# Mutating a minibinder against pilus assembly protein CpaE

The target was pilus assembly protein CpaE from the Terrabacteria group, possibly a single domain of it. The site combined largely hydrophobic strands with loops bearing several acidic residues.

Target sequence: MIDLTLALQLRDAGLQWQPRSGDRFVVTSAELVDDVFHLADMVIEARELESGTIFAFNGTTEWALDSIAQEKTVWLPDEGQLRTALGRHFRSLSRDDAGFVVSLDDGAEFADRDPENAYARALLATLAHTAG

Starting 91-residue minibinder: NRFVEEVISRLMEAQLARLRRRIERNPERYARITEADIERFRRELYEGGQQVVAQFDSPAAFLASPRGVDDLSNVIGLRLHLRTIEILESQ

Here is the predicted structure of the unmutated complex.
Amino acid sequence: MIDLTLALQLRDAGLQWQPRSGDRFVVTSAELVDDVFHLADMVIEARELESGTIFAFNGTTEWALDSIAQEKTVWLPDEGQLRTALGRHFRSLSRDDAGFVVSLDDGAEFADRDPENAYARALLATLAHTAG
Amino acid sequence: NRFVEEVISRLMEAQLARLRRRIERNPERYARITEADIERFRRELYEGGQQVVAQFDSPAAFLASPRGVDDLSNVIGLRLHLRTIEILESQ
Repeated sequence: MIDLTLALQLRDAGLQWQPRSGDRFVVTSAELVDDVFHLADMVIEARELESGTIFAFNGTTEWALDSIAQEKTVWLPDEGQLRTALGRHFRSLSRDDAGFVVSLDDGAEFADRDPENAYARALLATLAHTAG
Repeated sequence: NRFVEEVISRLMEAQLARLRRRIERNPERYARITEADIERFRRELYEGGQQVVAQFDSPAAFLASPRGVDDLSNVIGLRLHLRTIEILESQ
């Protein structure tokens, strides 16, 4: 699982999230690092409103009034989603004695024992370059 | 179905136990959460869990679903979390 610190940095660097069924997220309250949630067809669906996107609960009780604004959440992208976000900048993933190394088309390399974190570090560098 | 009801109850109690540990670790932050609130959450989570299961064709279909129990656990946990935040952030 991507480290929450890296996920927060990606969000702050401008990573765009189009919520889809199966996507993992945390809610950004002060106590949250232990609880990972996911979108799920039939039970928790993203709905687009004029005020923004909400995650609405499907049901027949007053629980149907419950929702959470997407901006109160942080996306935890998986390895494939991170690689897709790198797009054409992604060159390779390799493994060495220190763990996994993500290489970009400009020759930059990003290492981590967790491949999701290696992808996340690479993506963060890409987003920082574009912004800067 | 008694087995499904036990699954709902176990997932609900697991989530309530996590909340109680958070309260014990930071009682000042959770001072606005009362025992009456926790008992209301218990009722609402159980009823909500039954409604998630009812969206399947049968209790057997829910149990056979590759994601049924995981989706139920996810909904129970997220709803408890949202109820808690609503109280803590209401003022």

Binder helix 4 lay across target Phe37, His38 and Phe57, while arginines on helix 1 paired with target Asp35. All structures and binding effects here were computed rather than measured. Each round mutated the binder's parent sequence, meaning the best design up to that point.

## Round 1: Tyr30→Phe

Tyr30, in a binder loop, rested against target Glu31. The modeled complex suggested that phenylalanine tightened binding greatly. Phe30 only grazed target Leu32, but binder Thr84 and Leu88 gained contacts with target Leu32 and Glu31, respectively. Losing the hydroxyl may have let helix 4 settle closer. This became the parent sequence.

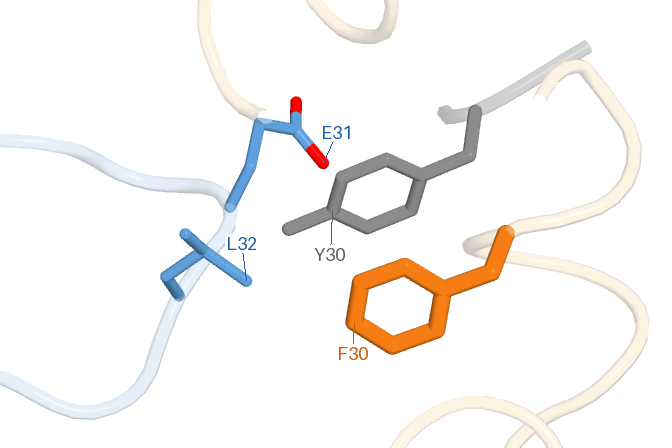
Tyr30→Phe near target Glu31 and Leu32, with the old side chain gray, the new one orange and target residues blue. Here and below, any dashes link polar atoms that lie close in one sampled model; a bond that most other predictions lack is treated as absent in the text.

## Round 2: Thr84→Asn/Leu88→Tyr

On helix 4, Thr84 touched target Leu32 and Leu88 touched target Glu31. With both mutations included, the binder was predicted to fall far short of the parent sequence. No reliable bound arrangement emerged, though a more polar amide and a bulkier ring may have fitted this target loop poorly.

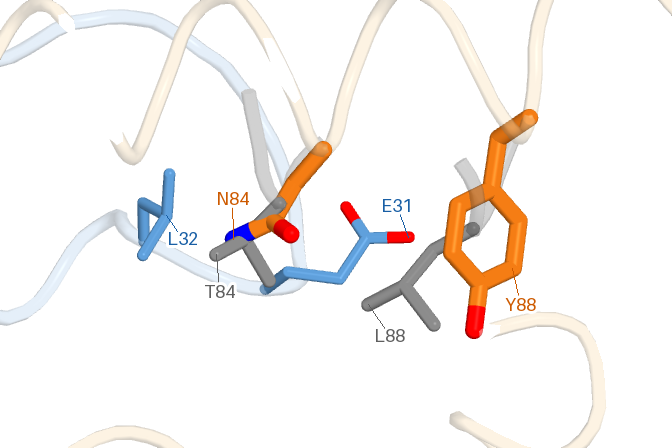
Thr84→Asn/Leu88→Tyr beside target Glu31 and Leu32.

## Round 3: Gly77→Glu/Ile85→Tyr

Gly77 skimmed target Phe37, while Ile85, further along helix 4, leaned on target Ser29. With these mutations, the modeled binder held the target much less firmly. Its placement was uncertain, but both mutations added bulk, so crowding was a possible cause.

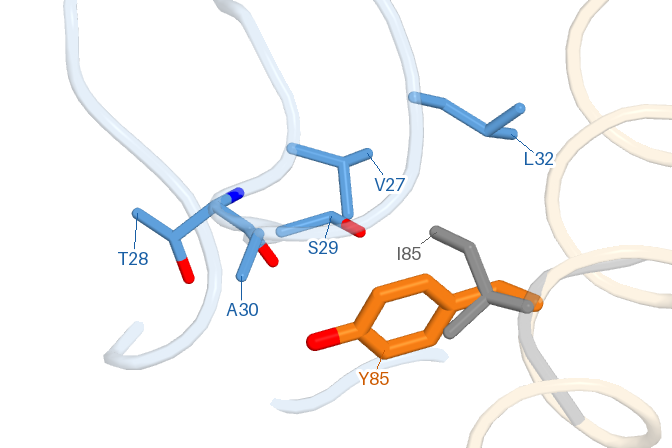
Ile85→Tyr, overlaid on the parent's pose, near target Val27, Ser29 and Leu32.

## Round 4: Asp70→Pro/Leu88→Lys

Toward opposite ends of helix 4, Asp70 brushed target His38 and Leu88 met target Glu31. Carrying this pair, the binder was expected to attach far less firmly. It had no dependable pose. Proline may have distorted the helix, or lysine may have replaced leucine's packing poorly despite the nearby acid.

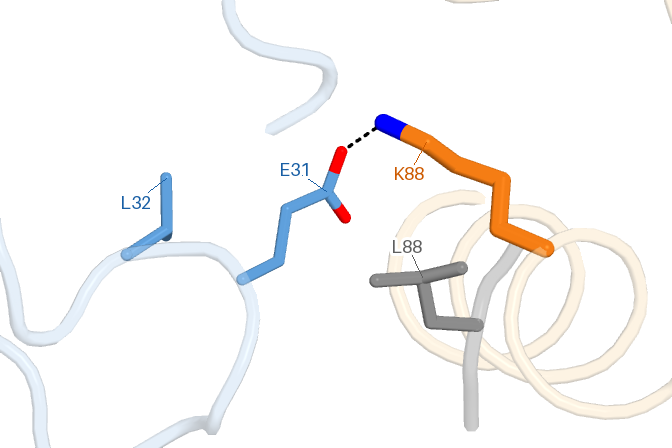
Leu88→Lys beside target Glu31 and Leu32.

## Round 5: Phe30→Asn/Arg83→Asn

Loop residue Phe30 lightly touched target Leu32, and Arg83 on helix 4 formed a salt bridge with target Asp66. Modeling suggested that the asparagines loosened binding sharply. The new contacts could not be assigned, although a short, neutral amide could replace neither the ring nor the charge.

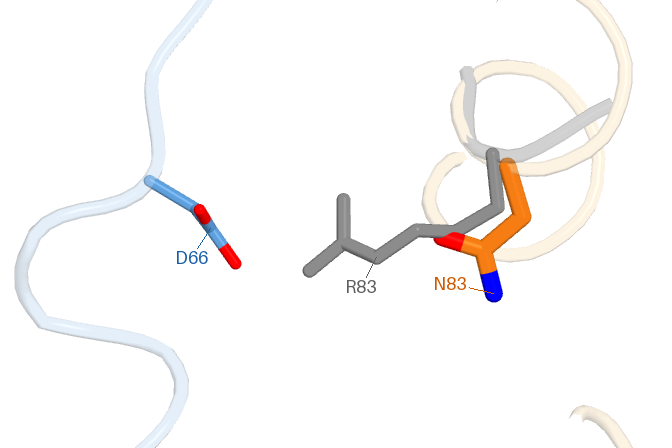
Arg83→Asn near target Asp66.

## Round 6: Gln51→Ser/Thr84→Phe

Gln51 on helix 2 just reached target Gly59 and Thr60, while Thr84 sat against target Leu32. This variant was predicted to underperform the parent sequence by a wide margin. Ser51 packed against target Thr60 and binder Phe30 against target Glu31, but Phe84 hardly met target Leu32. The ring may have been too large to nestle there, though its effect was not isolated.

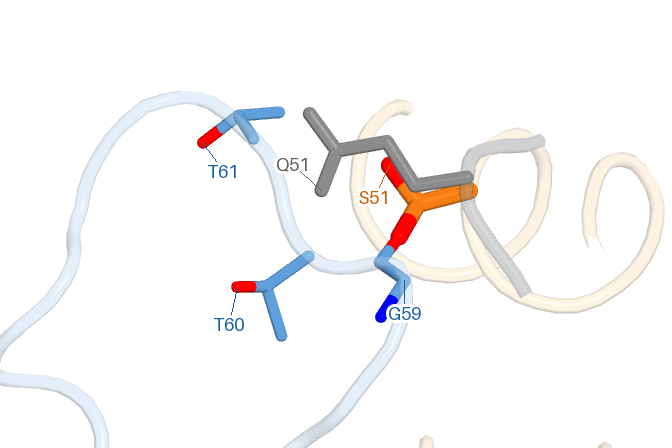
Gln51→Ser near target Gly59, Thr60 and Thr61.

## Round 7: Val52→Ser/Gln55→Asn

Val52 on helix 2 contacted target Val43, and Gln55 in the following loop contacted target Gly59. With these mutations, the binder held the target more firmly in the prediction, and both were carried forward.

Asn55 lay against target Met42 and hydrogen-bonded to its backbone. Ser52 only brushed target Met42, Val43 and Phe57, and binder Arg29 lost its salt bridge to target Glu31. The smaller side chains may together have allowed a better fit beside target Met42.

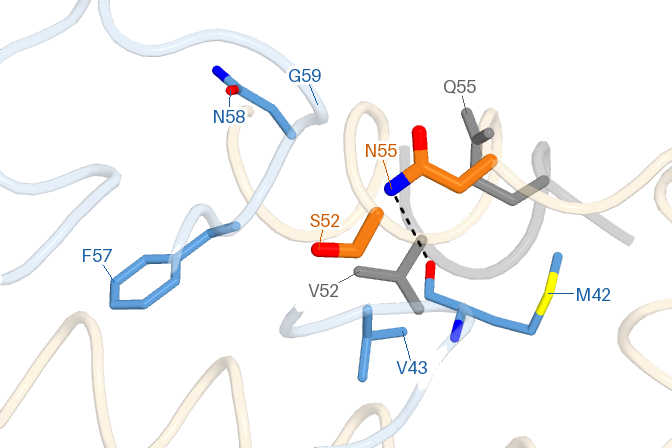
Val52→Ser/Gln55→Asn near target Met42, Val43, Phe57 and Gly59.

## Round 8: Phe30→Lys/Leu78→Ile

Phe30 grazed target Leu32, while Leu78, midway along helix 4, nestled among target Phe25, Phe37 and Phe57. Carrying both mutations, the binder was expected to attach much more weakly. No trustworthy complex resulted. Isoleucine branches nearer the backbone and may have suited the aromatic cluster poorly, but the added charge could also have mattered.

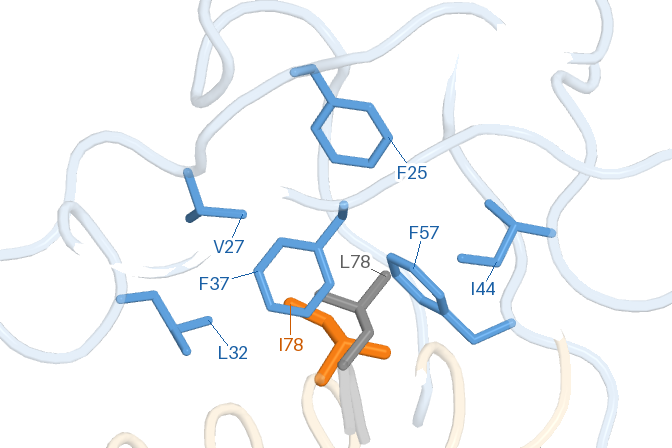
Leu78→Ile among target Phe25, Phe37 and Phe57.

## Round 9: Asn74→Trp

Asn74 on helix 4 touched target Phe37 and His38, hydrogen-bonding to the histidine's backbone and side chain. The calculation suggested that tryptophan loosened binding severely. The binder could not be placed with confidence. A large indole probably could not fit where the small amide had met the target strand.

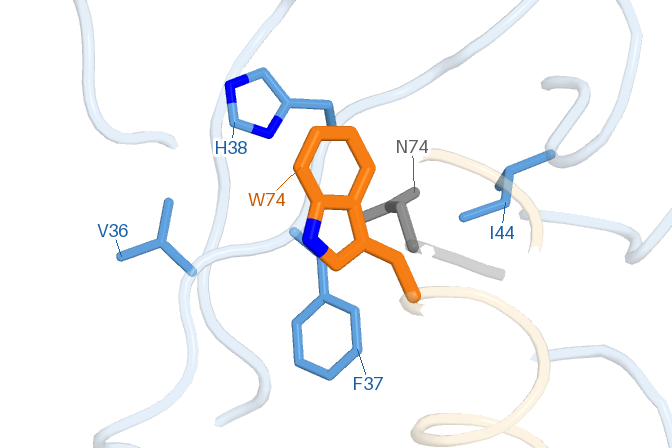
Asn74→Trp beside target Phe37 and His38.

## Round 10: Leu78→Trp/His81→Leu

Leu78 occupied the target's aromatic cluster, and His81, a turn away, contacted target Val27, Leu32 and Phe37. With this pair included, the binder was predicted to trail the parent sequence badly.

Trp78 touched target Phe25, Phe37, Ile44, Phe55 and Ile68 and hydrogen-bonded to the backbone of target Asp66, while Leu81 kept histidine's partners. However, position 78 lost target Phe57, binder Phe56 lost target Met42, and binder Val75 lost target Ile44. The indole may have displaced its neighbors.

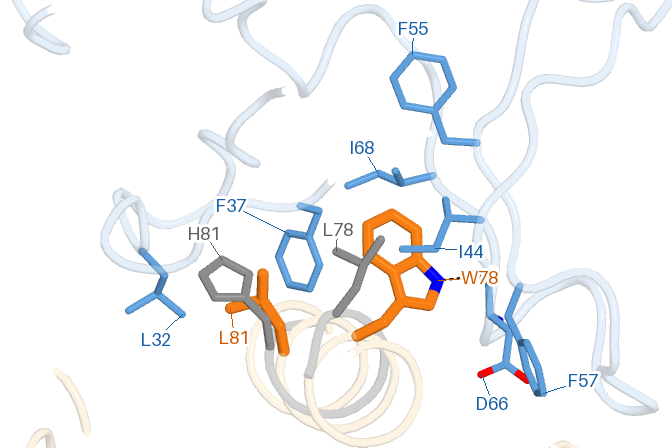
Leu78→Trp/His81→Leu among target Leu32, Phe37, Phe55, Phe57 and Asp66.

## Round 11: Arg29→Asp/Leu78→Val

Loop residue Arg29 hydrogen-bonded to the backbone of target Glu31, and Leu78 lay against the target phenylalanines. With these mutations, the binder's computed hold was far weaker. Its pose remained unresolved. Valine may have underfilled the cluster, and target Glu31 may have repelled the aspartate.

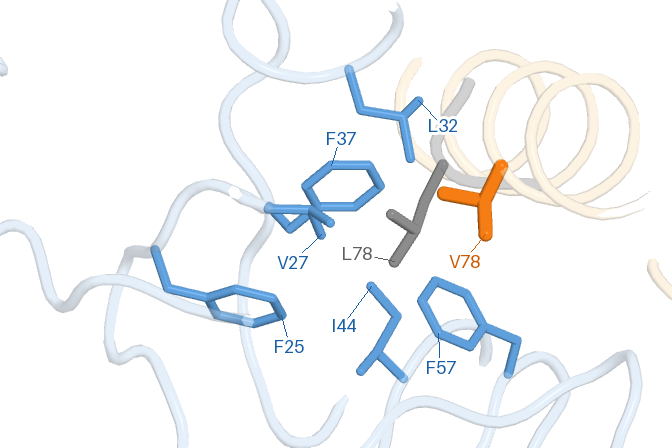
Leu78→Val among target Phe25, Phe37 and Phe57.

## Round 12: His81→Lys

His81 sat against target Val27, Leu32 and Phe37. Carrying lysine, the binder was expected to attach far less firmly. Lys81 kept those partners and hydrogen-bonded to the backbone of target Leu32, but binder Leu78, Leu82 and Glu86 lost target Phe25, Val27 and Leu65, respectively. A charge in this greasy patch probably cost more than the bond repaid.

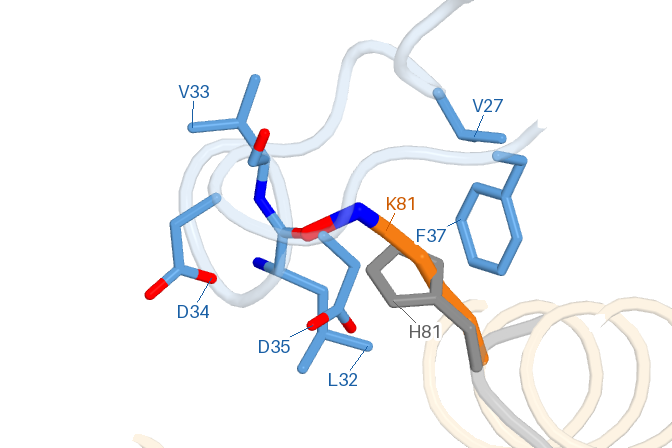
His81→Lys near target Val27, Leu32 and Phe37.

## Round 13: His81→Ala/Thr84→Ile

His81 covered that same patch, while Thr84 now only skimmed target Leu32. The modeled complex suggested essentially unchanged binding, and the parent sequence stayed. Ala81 retained only target Phe37, and Ile84 had no consistent partner. The histidine ring may have been dispensable, unless isoleucine compensated indirectly.

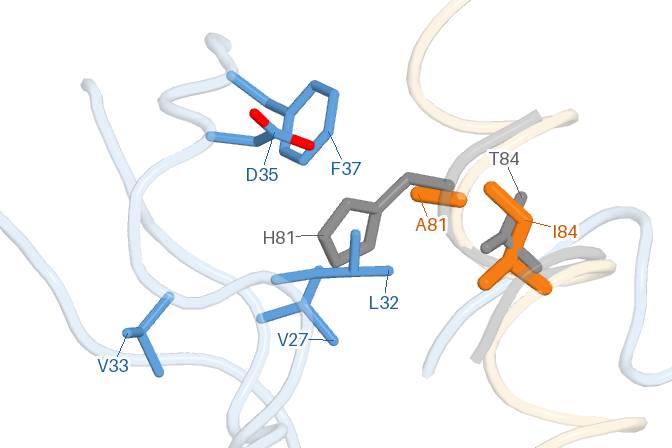
His81→Ala/Thr84→Ile near target Val27, Leu32 and Phe37.

## Round 14: Ser52→Lys/Val75→Ala

Ser52 lightly touched target Met42, Val43 and Phe57, and Val75 on helix 4 pressed against target Val43, Ile44 and Phe57. This variant was predicted to bind far worse than the parent sequence. Lys52 met target Val43 and Phe57 and hydrogen-bonded to the backbone of target Asn58. Ala75 kept valine's partners, but binder Arg83 and Ile85 lost target Leu65 and Leu32, respectively. Redistributing bulk may have shifted helix 4.

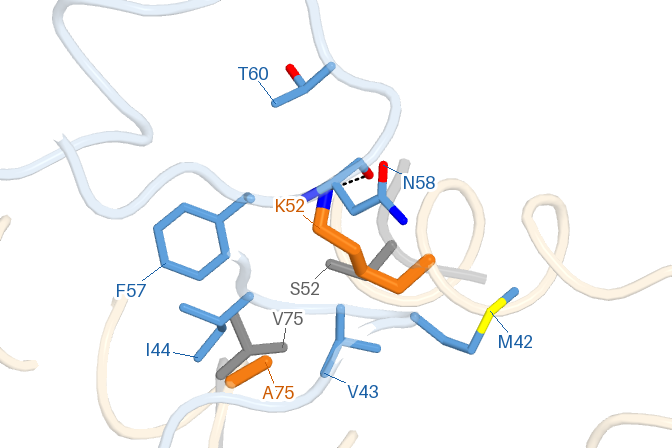
Ser52→Lys/Val75→Ala near target Val43, Ile44, Phe57 and Asn58.

## Round 15: Arg67→Tyr/Leu78→Lys

Arg67, early in helix 4, grazed target His38, while Leu78 filled the target's aromatic cluster. With these mutations, the modeled binder held on much less firmly. No convincing pose was found, but burying a charge among phenylalanines was a plausible penalty.

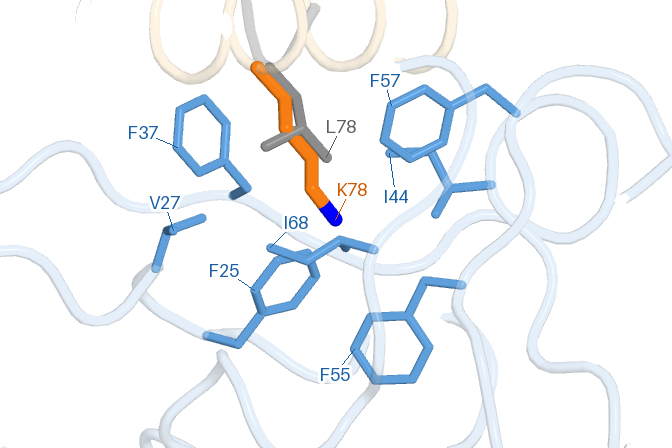
Leu78→Lys, overlaid on the parent's pose, among target Phe25, Phe37 and Phe57.

## Round 16: Arg29→Tyr

Arg29 reached from its loop to hydrogen-bond with the backbone of target Glu31. Carrying tyrosine, the binder was expected to attach less firmly. Tyr29 lay against target Glu31 without that bond, and binder Leu82 and Leu88 lost target Val27 and Glu31, respectively. A flexible, positive side chain probably suited this acidic loop better.

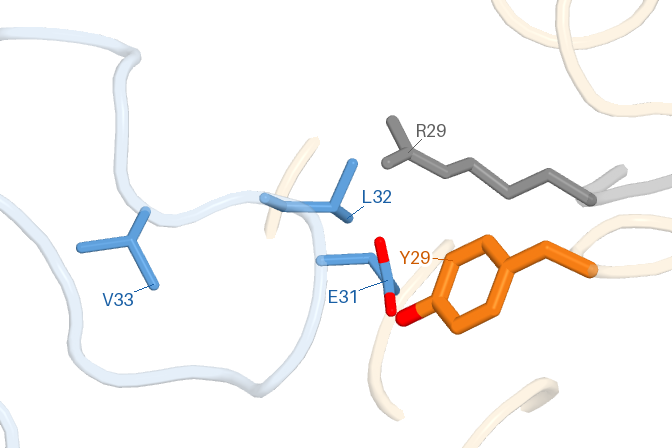
Arg29→Tyr beside target Glu31, Leu32 and Val33.

## Round 17: Asn74→Asp/Arg83→Lys

Asn74 hydrogen-bonded to target His38, while Arg83 paired with target Asp66 and bonded to the backbone of target Leu65. Modeling suggested that these mutations loosened binding greatly. Asp74 kept the bond to the target histidine's backbone but not its ring, and Lys83 made no lasting contact. Aspartate lacks the amide's donor and lysine lacks arginine's forked tip, so either could have contributed.

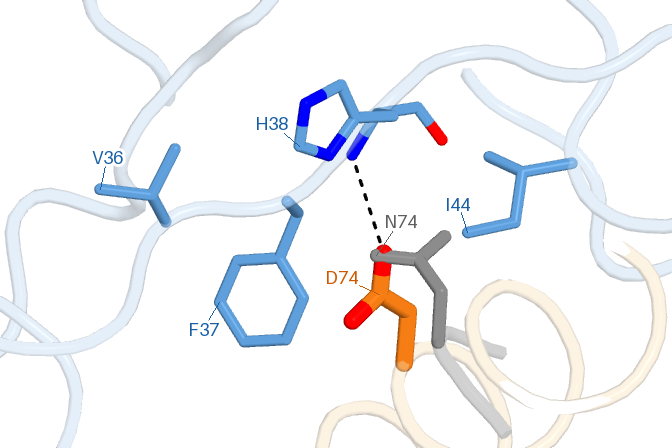
Asn74→Asp beside target Phe37 and His38.

## Round 18: Arg22→Lys/Leu78→Met

Arg22 on helix 1 formed a salt bridge with target Asp35, and Leu78 contacted target Phe25, Phe37 and Phe57. With both mutations included, the binder was predicted to lag far behind the parent sequence. Lys22 paired with target Asp34 and Asp35, while Met78 added target Val27, Ile44 and Ile68. These broader contacts did not explain the result.

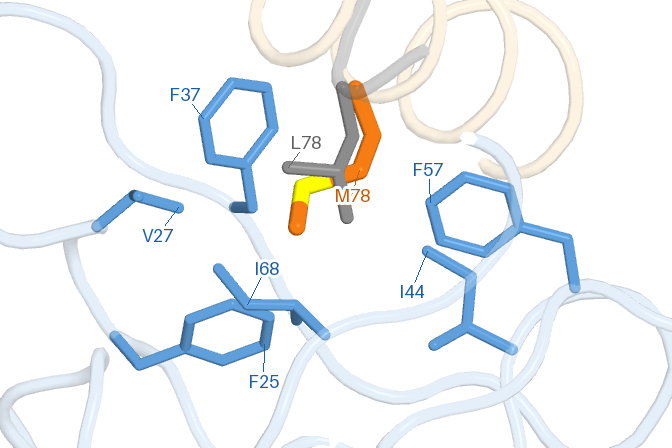
Leu78→Met among target Phe25, Val27, Phe37, Ile44, Phe57 and Ile68.

## Round 19: Phe56→Ile/Asp71→Ala

Loop residue Phe56 rested on target Met42, while Asp71 on helix 4 hydrogen-bonded to target His38 and touched target Ala40. With these mutations, the modeled binder held the target more firmly, and both were kept.

Ile56 stayed on target Met42, binder Ala71 and Phe62 met target Val43, and binder Asp70 now bonded to target His38. Binder Asn55 lost its bond to target Met42, and Asn74 its bond to the target His38 side chain. Better nonpolar packing may have outweighed those losses, though neither mutation was tested alone.

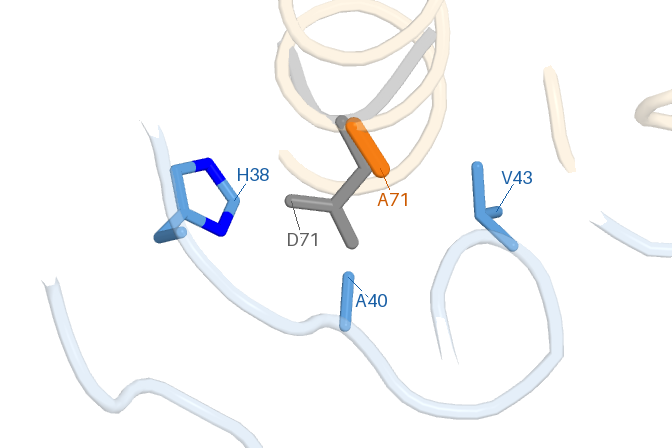
Asp71→Ala near target His38, Ala40 and Val43.

## The resulting design and the target's preferences

The best design carried Tyr30→Phe/Val52→Ser/Gln55→Asn/Phe56→Ile/Asp71→Ala. It was predicted to bind far better than the start, with a confidently modeled interface.

Final sequence: NRFVEEVISRLMEAQLARLRRRIERNPERFARITEADIERFRRELYEGGQQSVANIDSPAAFLASPRGVDALSNVIGLRLHLRTIEILESQ

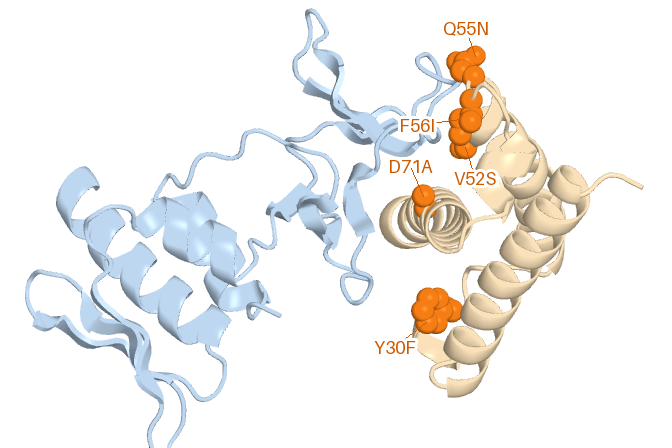
The final complex, with the target pale blue, the binder pale orange and side chains that differ from the start as orange spheres.

The predictions favored a helix 4 that laid Val75, Leu78 and Leu82 on the target's hydrophobic strands, with a small neutral amide at 74 bonding to the backbone of target His38. Around that core, binder arginines met the acidic loops: 18 and 22 at target Asp35, 29 at target Glu31, and 83 at target Asp66. They also favored binder Phe30 over tyrosine, Ser52 together with Asn55, and Ile56 together with Ala71. Position 81 accepted histidine, or alanine alongside Ile84.

The clearest things to avoid were tryptophan at 74, lysine at 81 and, less severely, tyrosine at 29, each of which weakened predicted binding alone. Every variant replacing Leu78 or Leu88 also fared much worse, although always with a second mutation, so leucine remained the safest choice at both. Touching more of the target did not by itself improve predicted binding.